A helix-borne tryptophan is the bulkiest landmark of this site on a DUF3806 domain-containing protein from Paenibacillus, and the binder facing it is an antibody Fv.

Target sequence: MEDLEIQETINKYCELAISYAQSFNCNLTFEEPSIHIVEEILNHNWNKLMNADEEEKPTDNQIWSMAVVWGTYVGEVMKKSIGEPCKWIFEDGELLLEINKIKANPIIKAYKRIINGPEDSIVSFYDIGCMKLKEYIRTGSW

Starting Fv: VH: QVQLVQSGAEVKKPGSSVKVSCKASGGSFYYPYLSWVRQAPGQGLEWMGGINLILGEANYAQKFQGRVTITADESSAYMELSSLRSEDTAVYYCATGRGISPHFPLIYWGQGTLVTVSS VL: DIQMTQSPSTLSASVGDRVTITCRASQNIDDKLAWYQQKPGKAPNLLIYKASTLHTGVPSRFSGSGSGTEFTLTISSLQPDDLATYYCQQYYGYPTFGQGTKVEVK

In silico complex, binder last:
């Protein structure tokens, strides 16, 4: 029951991500190339944080909401790419991807991408994260 | 640490409405689901409803369906209770936890807002 | 709605006594049960969640047990600071609370 509720919430966040991406004339496909679209959208958010007038700057809550929406999308693409036994869990107030004891936090990474900029690349996180987690599944060694 | 700060006490006449606000402070953490719980004088606790702050989706206890509206903006959550009666005299709390839905325990509670309904 | 029934409604005990409060659910709620402590004029404080997990900072004299439909909060050695009303709450469905147990010190 709890796992179904978690995945249902993830699906709703992804639907929101798809809807937001359409306002940028972009279509999210849940395939690896769409991570680059998310990188560009997060770059837009970072630029807005750095350059907007004080009245138009996103609030801390807005930044976190964007991080949840885009981070869960990225994590869902990771989950689809990695396959079983990769799953979403909700632990200590956070949505995380888990394989056995190994956990990844795409939401925090998206947050860092917005506040720190390109040095916290979401594409790099996705590529390295998928590579490491797939290797772990294949070898059992982390 | 999340701190929840609520709007001040109110005195209302029967038939009117009240809107109580709740603002989170104390860091960059975001709590995704916020609940409203009330307590009439000398009585127990009663969950009224809540809202997923990211989705903007509200859930309501059946008892309050049609009389309560729960909303949020970028900084605050709101609970509006309409068609007030003397039985609605209570302390109203906002509360949140480590959850994404109403199916999680409530960890952080506001200080409470006393609403008194009298003629 | 899932109805929660607490017993007793009021409990008088001496400092040092073992105190037990029970809570029954009208249907199976697995381990989705929380216990709260509320002192007069204050908001509730979470003590226990997931039936038996002690919330951070709660004294170890508090413990919880049970699953399904019957749950117990135990205070192993009552302290003066434990004068309060205690509520169980299920979160399997939309949250509902027990009616409360007021603990008084003799």
């Amino acid at each position: 029951m709890e796992d179904l509720e978690i995945q249902e919430t993830i699906n709703k966040y992804c639907e929101l991500a798809i809807s937001y991406a359409q306002s940028f004339n972009c279509n999210l496909t849940f395939e690896e190339p769409s991570i680059h679209i998310v990188e560009e959208i997060l770059n837009h958010n970072w630029n807005k944080l750095m350059n907007a007038d004080e009245e138009e700057k996103p609030t801390d809550n807005q930044i976190w909401s964007m991080a949840v929406v885009w981070g869960t999308y990225v994590g869902e693409v990771m989950k689809k790419s990695i396959g079983e036994p990769c799953k979403w869990i909700f632990e200590d107030g956070e949505l995380l991807l888990e394989i056995n004891k190994i956990k990844a936090n795409p939401i925090i990474k998206a947050y860092k991408r917005i506040i720190n900029g390109p040095e916290d690349s979401i594409v790099s996180f996705y590529d390295i994260g998928c590579m490491k987690l797939k290797e772990y599944i294949r070898t059992g060694s982390w | 640490q999340v701190q929840l700060v609520q709007s001040g006490a109110e005195v209302k006449k029967p038939g009117s409405s009240v809107k109580v606000s709740c603002k989170a402070s104390g860091g960059s953490f975001y709590y995704p689901y916020l609940s409203w719980v009330r307590q009439a004088p000398g009585q127990g606790l009663e969950w009224m409803g809540g809202i997923n702050l990211i989705l903007g989706e509200a859930n309501y206890a059946q008892k309050f369906q049609g009389r309560v509206t729960i909303t949020a903006d970028e900084s605050s959550a709101y609970m509006e209770l309409s068609s007030l009666r003397s039985e609605d005299t209570a302390v109203y709390y906002c509360a949140t936890g480590r959850g994404i839905s109403p199916h999680f325990p409530l960890i952080y509670w506001g200080q409470g807002t006393l609403v008194t309904v009298s003629s | 709605d899932i109805q929660m029934t607490q017993s007793p409604s009021t409990l008088s005990a001496s400092v040092g006594d073992r105190v037990t409060i029970t809570c029954r659910a009208s249907q199976n709620i697995d381990d989705k049960l929380a216990w709260y402590q509320q002192k007069p004029g204050k908001a509730p404080n979470l003590l226990i969640y997931k039936a038996s997990t002690l919330h951070t900072g709660v004294p170890s004299r508090f413990s919880g047990s049970g699953s399904g439909t019957e749950f117990t909060l135990t205070i192993s050695s009552l302290q003066p600071d434990d004068l309060a009303t205690y509520y169980c709450q299920q979160y399997y469905g939309y949250p509902t609370f027990g009616q409360g147990t007021k603990v008084e010190v003799k």

Every structure and outcome here is computed rather than measured, with variants compared by how a structure prediction model scores their interfaces. Numbering is sequential along each chain. Binder residues are labelled heavy or light, and all others belong to the target.

At the start, heavy Tyr30 rests against that tryptophan, Trp64. Heavy Ile54 and Leu55 cover the helical surface around Tyr13, while CDR-H3 reaches Phe90 on a strand and the loop at Asp92 and Gly93. Salt bridges join heavy Glu57 to Lys12 and light Lys32 to Glu2.

Round 1 combines heavy p.Pro32Leu in CDR-H1 with heavy p.Ser101Ile in CDR-H3. The proline grazes Tyr13, and the serine has no consistent partner. The pair is predicted to improve binding and is kept. Heavy Leu32 brushes Trp64, Ser65 and Val68, and heavy Ile101 settles against Thr9 and Phe90, which heavy Ile100 leaves. Heavy His103 gains a hydrogen bond to Glu5, and light Lys50 a salt bridge to Asp92. Extra nonpolar coverage plausibly helps, though neither mutation can be credited alone.

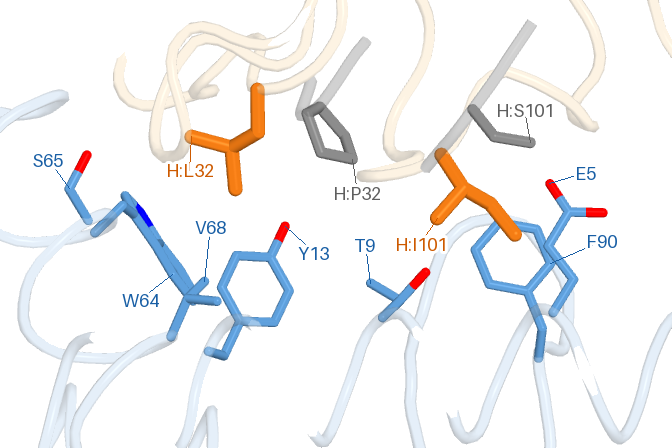
Heavy p.Pro32Leu and p.Ser101Ile near Thr9, Trp64 and Phe90, with old side chains gray, new ones orange and target residues blue. The close-ups each come from a single predicted structure, whose polar contacts are dashed; a bond that most other predictions lack is treated as absent in the text.

Round 2 tries heavy p.Ile54Thr and p.Leu55Ala in CDR-H2. The isoleucine lies against Tyr13, Ser65 and Val68, and the leucine against Lys12 and Tyr13. This variant ranks far lower than the best design so far and is dropped. The model cannot place it reliably, so there are no new contacts to read. Shrinking both side chains, and making one polar, probably removes too much hydrophobic surface.

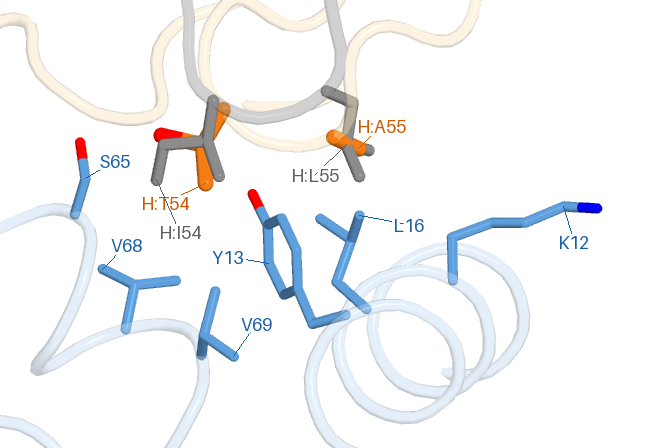
Heavy p.Ile54Thr and p.Leu55Ala beside Lys12, Tyr13, Ser65 and Val68.

Round 3 brings heavy p.Ser28Asn, p.Tyr31Met and p.Arg98Ile. The old contacts are all glancing: serine with Asp60 and Trp64, tyrosine with Asn61, and arginine with Asp92 and Gly93. Predicted binding is essentially unchanged, and the set is not adopted. In a shifted pose, heavy Met31 meets Val68, heavy Ile98 meets Gly93, and heavy Asn28 has no regular partner. Heavy Ile100 picks up Thr9, but heavy Ile101 loses Phe90 and light Lys50 loses a salt bridge to Glu91, so gains and losses may cancel.

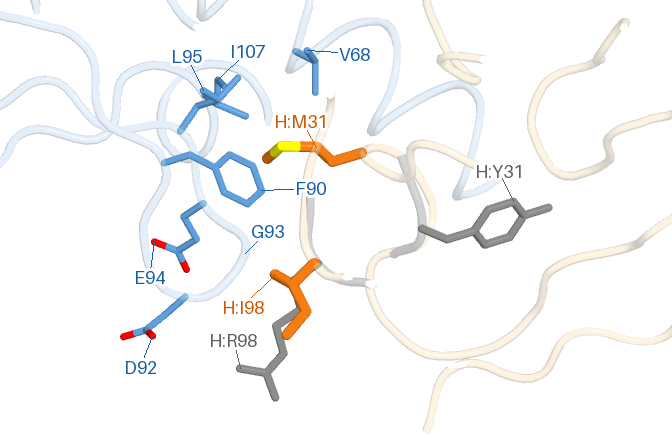
Heavy p.Tyr31Met and p.Arg98Ile near Val68, Asp92 and Gly93, with the old binder overlaid on the new pose.

In round 4, heavy p.Asn52Lys replaces a CDR-H2 asparagine that hydrogen-bonds to Tyr13. The result is a far poorer predicted binder, so the asparagine stays. No trustworthy pose emerges. A long, positively charged lysine likely fits badly where a short polar group meets the tyrosine.

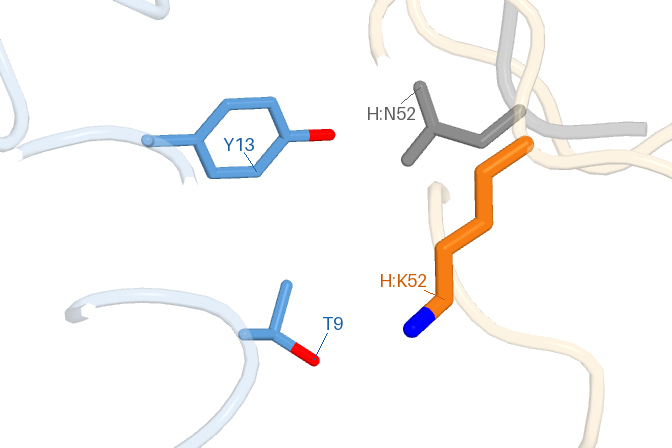
Heavy p.Asn52Lys with Thr9 and Tyr13.

Round 5, heavy p.Ile54Val, takes one carbon from the side chain covering Tyr13, Ser65 and Val68. It ranks about level, and isoleucine is retained. Valine holds only Tyr13, while heavy Ile101 loses Thr9 and light Lys50 loses its bridge to Glu91. A branched hydrophobe against the tyrosine appears to supply most of what this position needs.

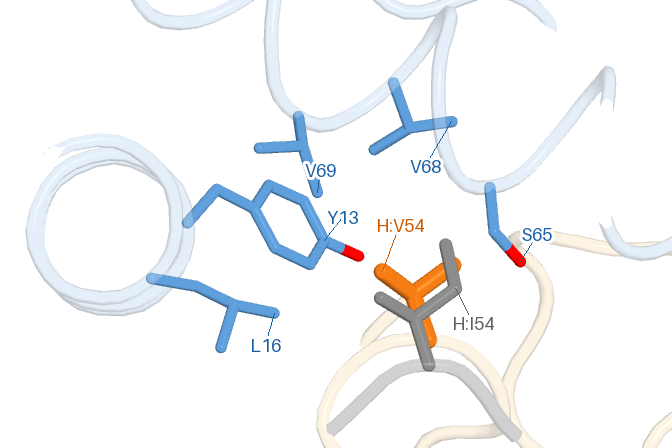
Heavy p.Ile54Val among Tyr13, Ser65 and Val68.

Round 6 makes heavy p.Phe104Asp in CDR-H3, where the original ring leans on Phe90. The mutation is predicted to destabilize the complex severely and is discarded. With no dependable pose, the reason is a guess: a charge is costly beside an aromatic surface, and the lost ring may also have supported the loop.

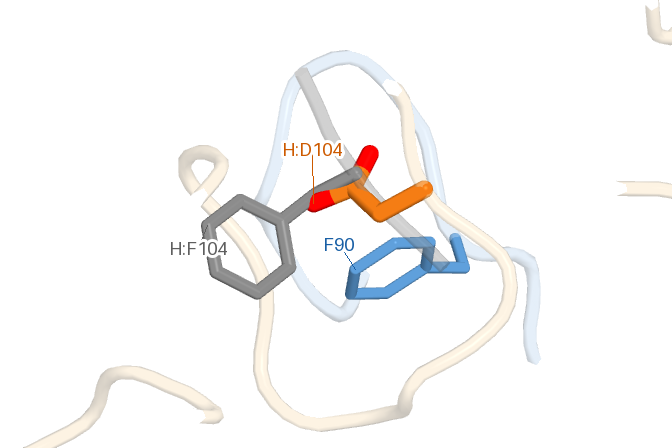
Heavy p.Phe104Asp next to Phe90.

Round 7 tests heavy p.Gly99Trp, at a CDR-H3 glycine that skims Phe90 and Gly93. The two designs are comparable by the score, so glycine remains. The tryptophan lies against Gly93 and Glu94, and heavy Ile100 gains a backbone hydrogen bond to Tyr13. There seems to be room for bulk here, but the added contacts bring no clear benefit.

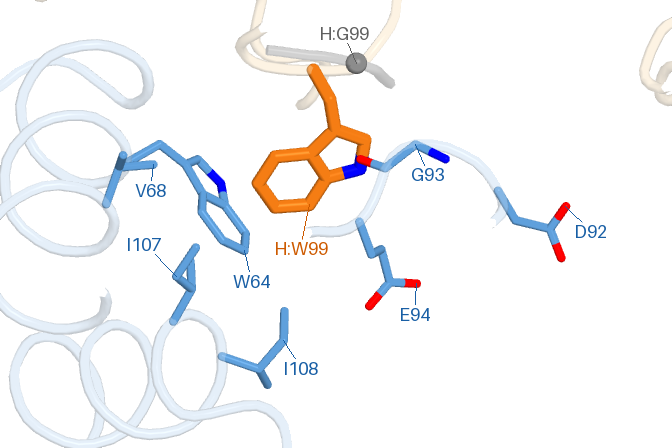
Heavy p.Gly99Trp near Asp92, Gly93 and Glu94.

Round 8 introduces heavy p.Gly56Lys at a CDR-H2 position with no lasting target contact. It ranks higher and becomes the best design so far. The lysine finds no partner either. The pose moves, with heavy Ile100 gaining Thr9, heavy Ile101 losing Thr9 and Phe90, and light Lys50 losing its Glu91 bridge. These contacts do not explain the gain, which might come from loop shape or from added positive charge near an acidic target.

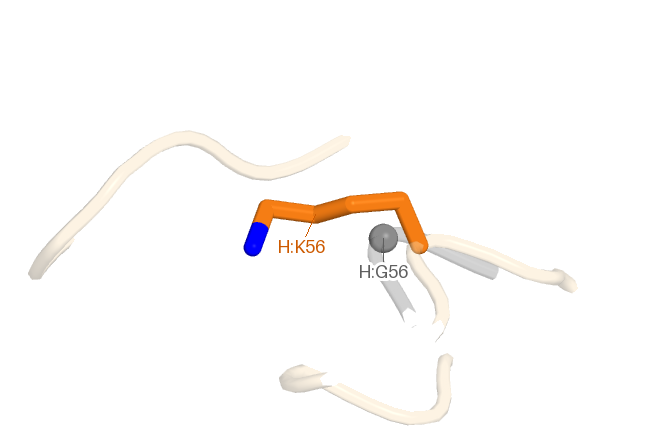
Heavy p.Gly56Lys, with no target residue close enough to draw.

Round 9 is heavy p.Phe29Ser in CDR-H1, where the phenylalanine only just reaches Trp64. The variant is superior by the score and is carried forward. Serine makes no regular contact, but heavy Tyr31 now rests on Asn61, heavy Ile100 trades Thr9 for Tyr13, and heavy Ile101 reaches Met1. Removing the ring may let the neighboring loops seat more closely.

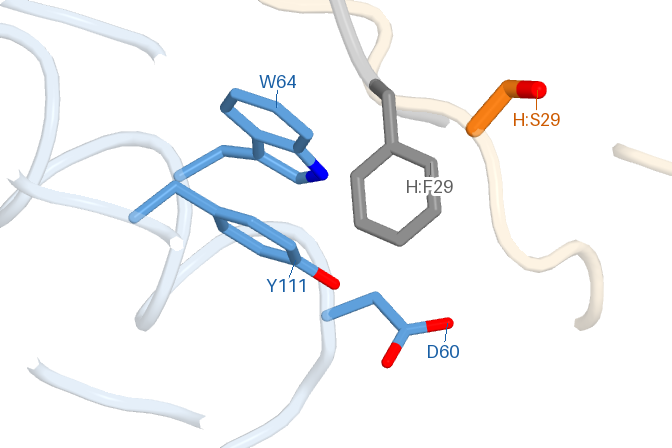
Heavy p.Phe29Ser with Asp60, Trp64 and Tyr111.

Round 10 combines heavy p.Tyr30Gly, p.Asn52Asp and p.Pro102Tyr. Beforehand, the tyrosine sits against Trp64, the asparagine hydrogen-bonds to Tyr13, and the CDR-H3 proline has no steady partner. Together they give a better predicted binder, and all three are kept. Heavy Gly30 gives up Trp64, heavy Asp52 preserves the bond to Tyr13, and heavy Tyr102 adds one to Glu5. That new bond is a plausible contributor, but the three effects cannot be separated.

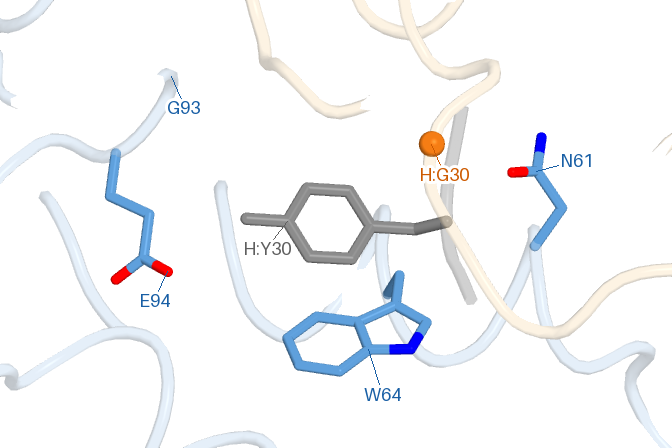
Heavy p.Tyr30Gly near Asn61 and Trp64.

Round 11 turns to CDR-L1 with light p.Lys32Tyr. By now this lysine has no persistent target contact. The mutation is predicted to impair binding and is left behind. The tyrosine grazes Met1 and Phe90, while heavy Glu57 stops packing against Lys12. Such faint contacts may not repay the loss of a positive charge near the target's acidic N-terminal stretch.

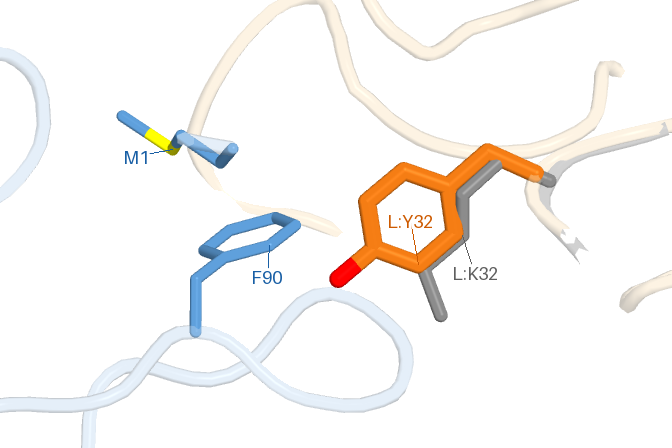
Light p.Lys32Tyr beside Met1 and Phe90.

In round 12, heavy p.Asp52Leu replaces the aspartate hydrogen-bonded to Tyr13. It is far inferior by the score, and aspartate stays. The model finds no convincing arrangement. Leucine's side chain cannot hydrogen-bond, which, together with the lysine result, suggests a need for a short polar acceptor here.

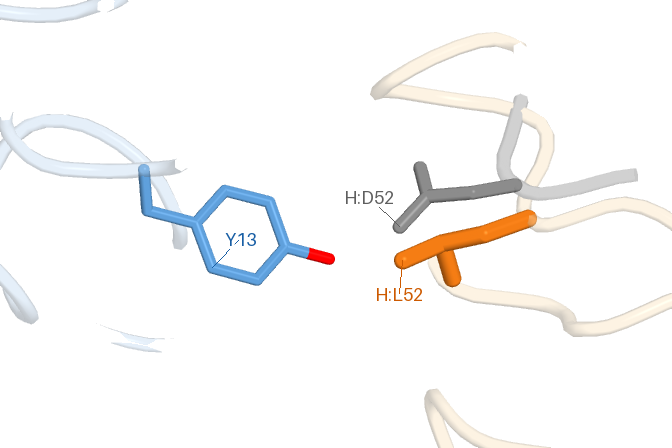
Heavy p.Asp52Leu facing Tyr13.

Round 13 applies heavy p.Ile54Tyr to the residue nestled among Tyr13, Ser65 and Val68. The variant ranks far lower and is rejected. Its placement is too uncertain to interpret. Since valine is tolerated, the likely problem is a large, polar-tipped ring in a space suited to compact aliphatic groups.

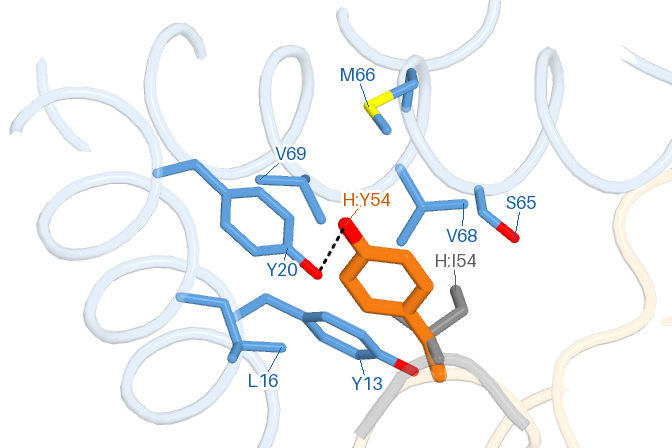
Heavy p.Ile54Tyr among Tyr13, Leu16, Ser65 and Val68.

Round 14 pairs heavy p.Arg98Lys with light p.Lys32Tyr. The arginine brushes Asp92 and Gly93, and the light-chain lysine has no fixed partner. This is a poorer predicted binder, and neither mutation is kept. Heavy Lys98 makes no consistent contact, light Tyr32 skims Phe90, and heavy Leu32 gains packing against Ser65. The light mutation already ranks lower alone and could account for the drop, leaving the heavy mutation's effect unclear.

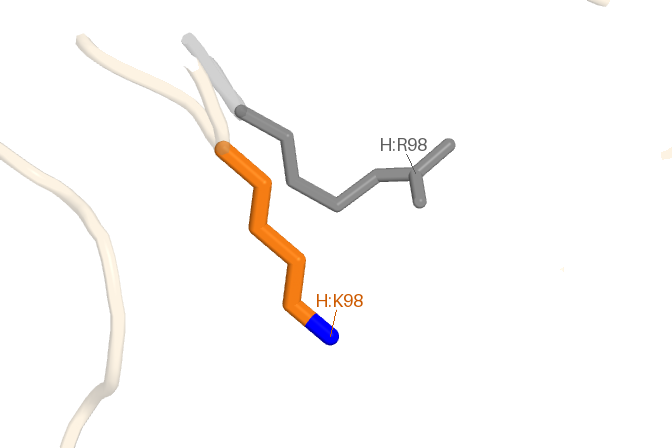
Heavy p.Arg98Lys, with no target residue near enough to show.

The overall best is the round 10 design, which ranks far above the start and has a confidently modelled interface. It carries heavy p.Phe29Ser, p.Tyr30Gly, p.Pro32Leu, p.Asn52Asp, p.Gly56Lys, p.Ser101Ile and p.Pro102Tyr, with the light chain unchanged.

Final Fv: VH: QVQLVQSGAEVKKPGSSVKVSCKASGGSSGYLYLSWVRQAPGQGLEWMGGIDLILKEANYAQKFQGRVTITADESSAYMELSSLRSEDTAVYYCATGRGIIYHFPLIYWGQGTLVTVSS VL: DIQMTQSPSTLSASVGDRVTITCRASQNIDDKLAWYQQKPGKAPNLLIYKASTLHTGVPSRFSGSGSGTEFTLTISSLQPDDLATYYCQQYYGYPTFGQGTKVEVK

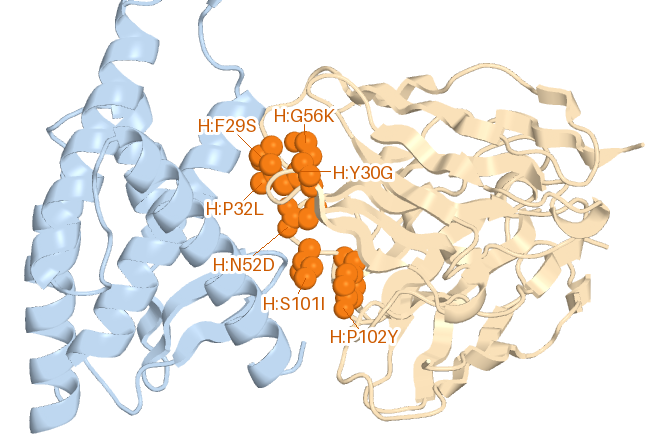
The whole final complex, with the target pale blue, the binder pale orange and side chains that differ from the start as orange spheres.

For this target, the predictions favor a close CDR-H2 fit around Tyr13. That means a short hydrogen-bonding Asp or Asn at heavy 52 and a compact Ile or Val at heavy 54. Alongside them, heavy Leu55 covers Lys12, Tyr13 and Leu16, and heavy Glu57 forms a salt bridge with Lys12.

In CDR-H3, they favor keeping heavy Phe104, with hydrophobes at heavy 100 against Tyr13 and Leu95 and at heavy 101 against Met1 and Phe90. Polar partners meet the acidic rim: heavy Tyr102 and His103 at Glu5, light Lys50 at Asp92, and light Tyr92 at Glu2. At Trp64, heavy Leu32 and a backbone hydrogen bond involving heavy Ser28 appear sufficient without aromatics at heavy 29 or 30. Away from direct contact, the predictions prefer serine at heavy 29 and lysine at heavy 56.

They disfavor lysine or leucine at heavy 52, tyrosine at heavy 54, shrinking heavy 54 and 55 together, aspartate at heavy 104, and tyrosine at light 32.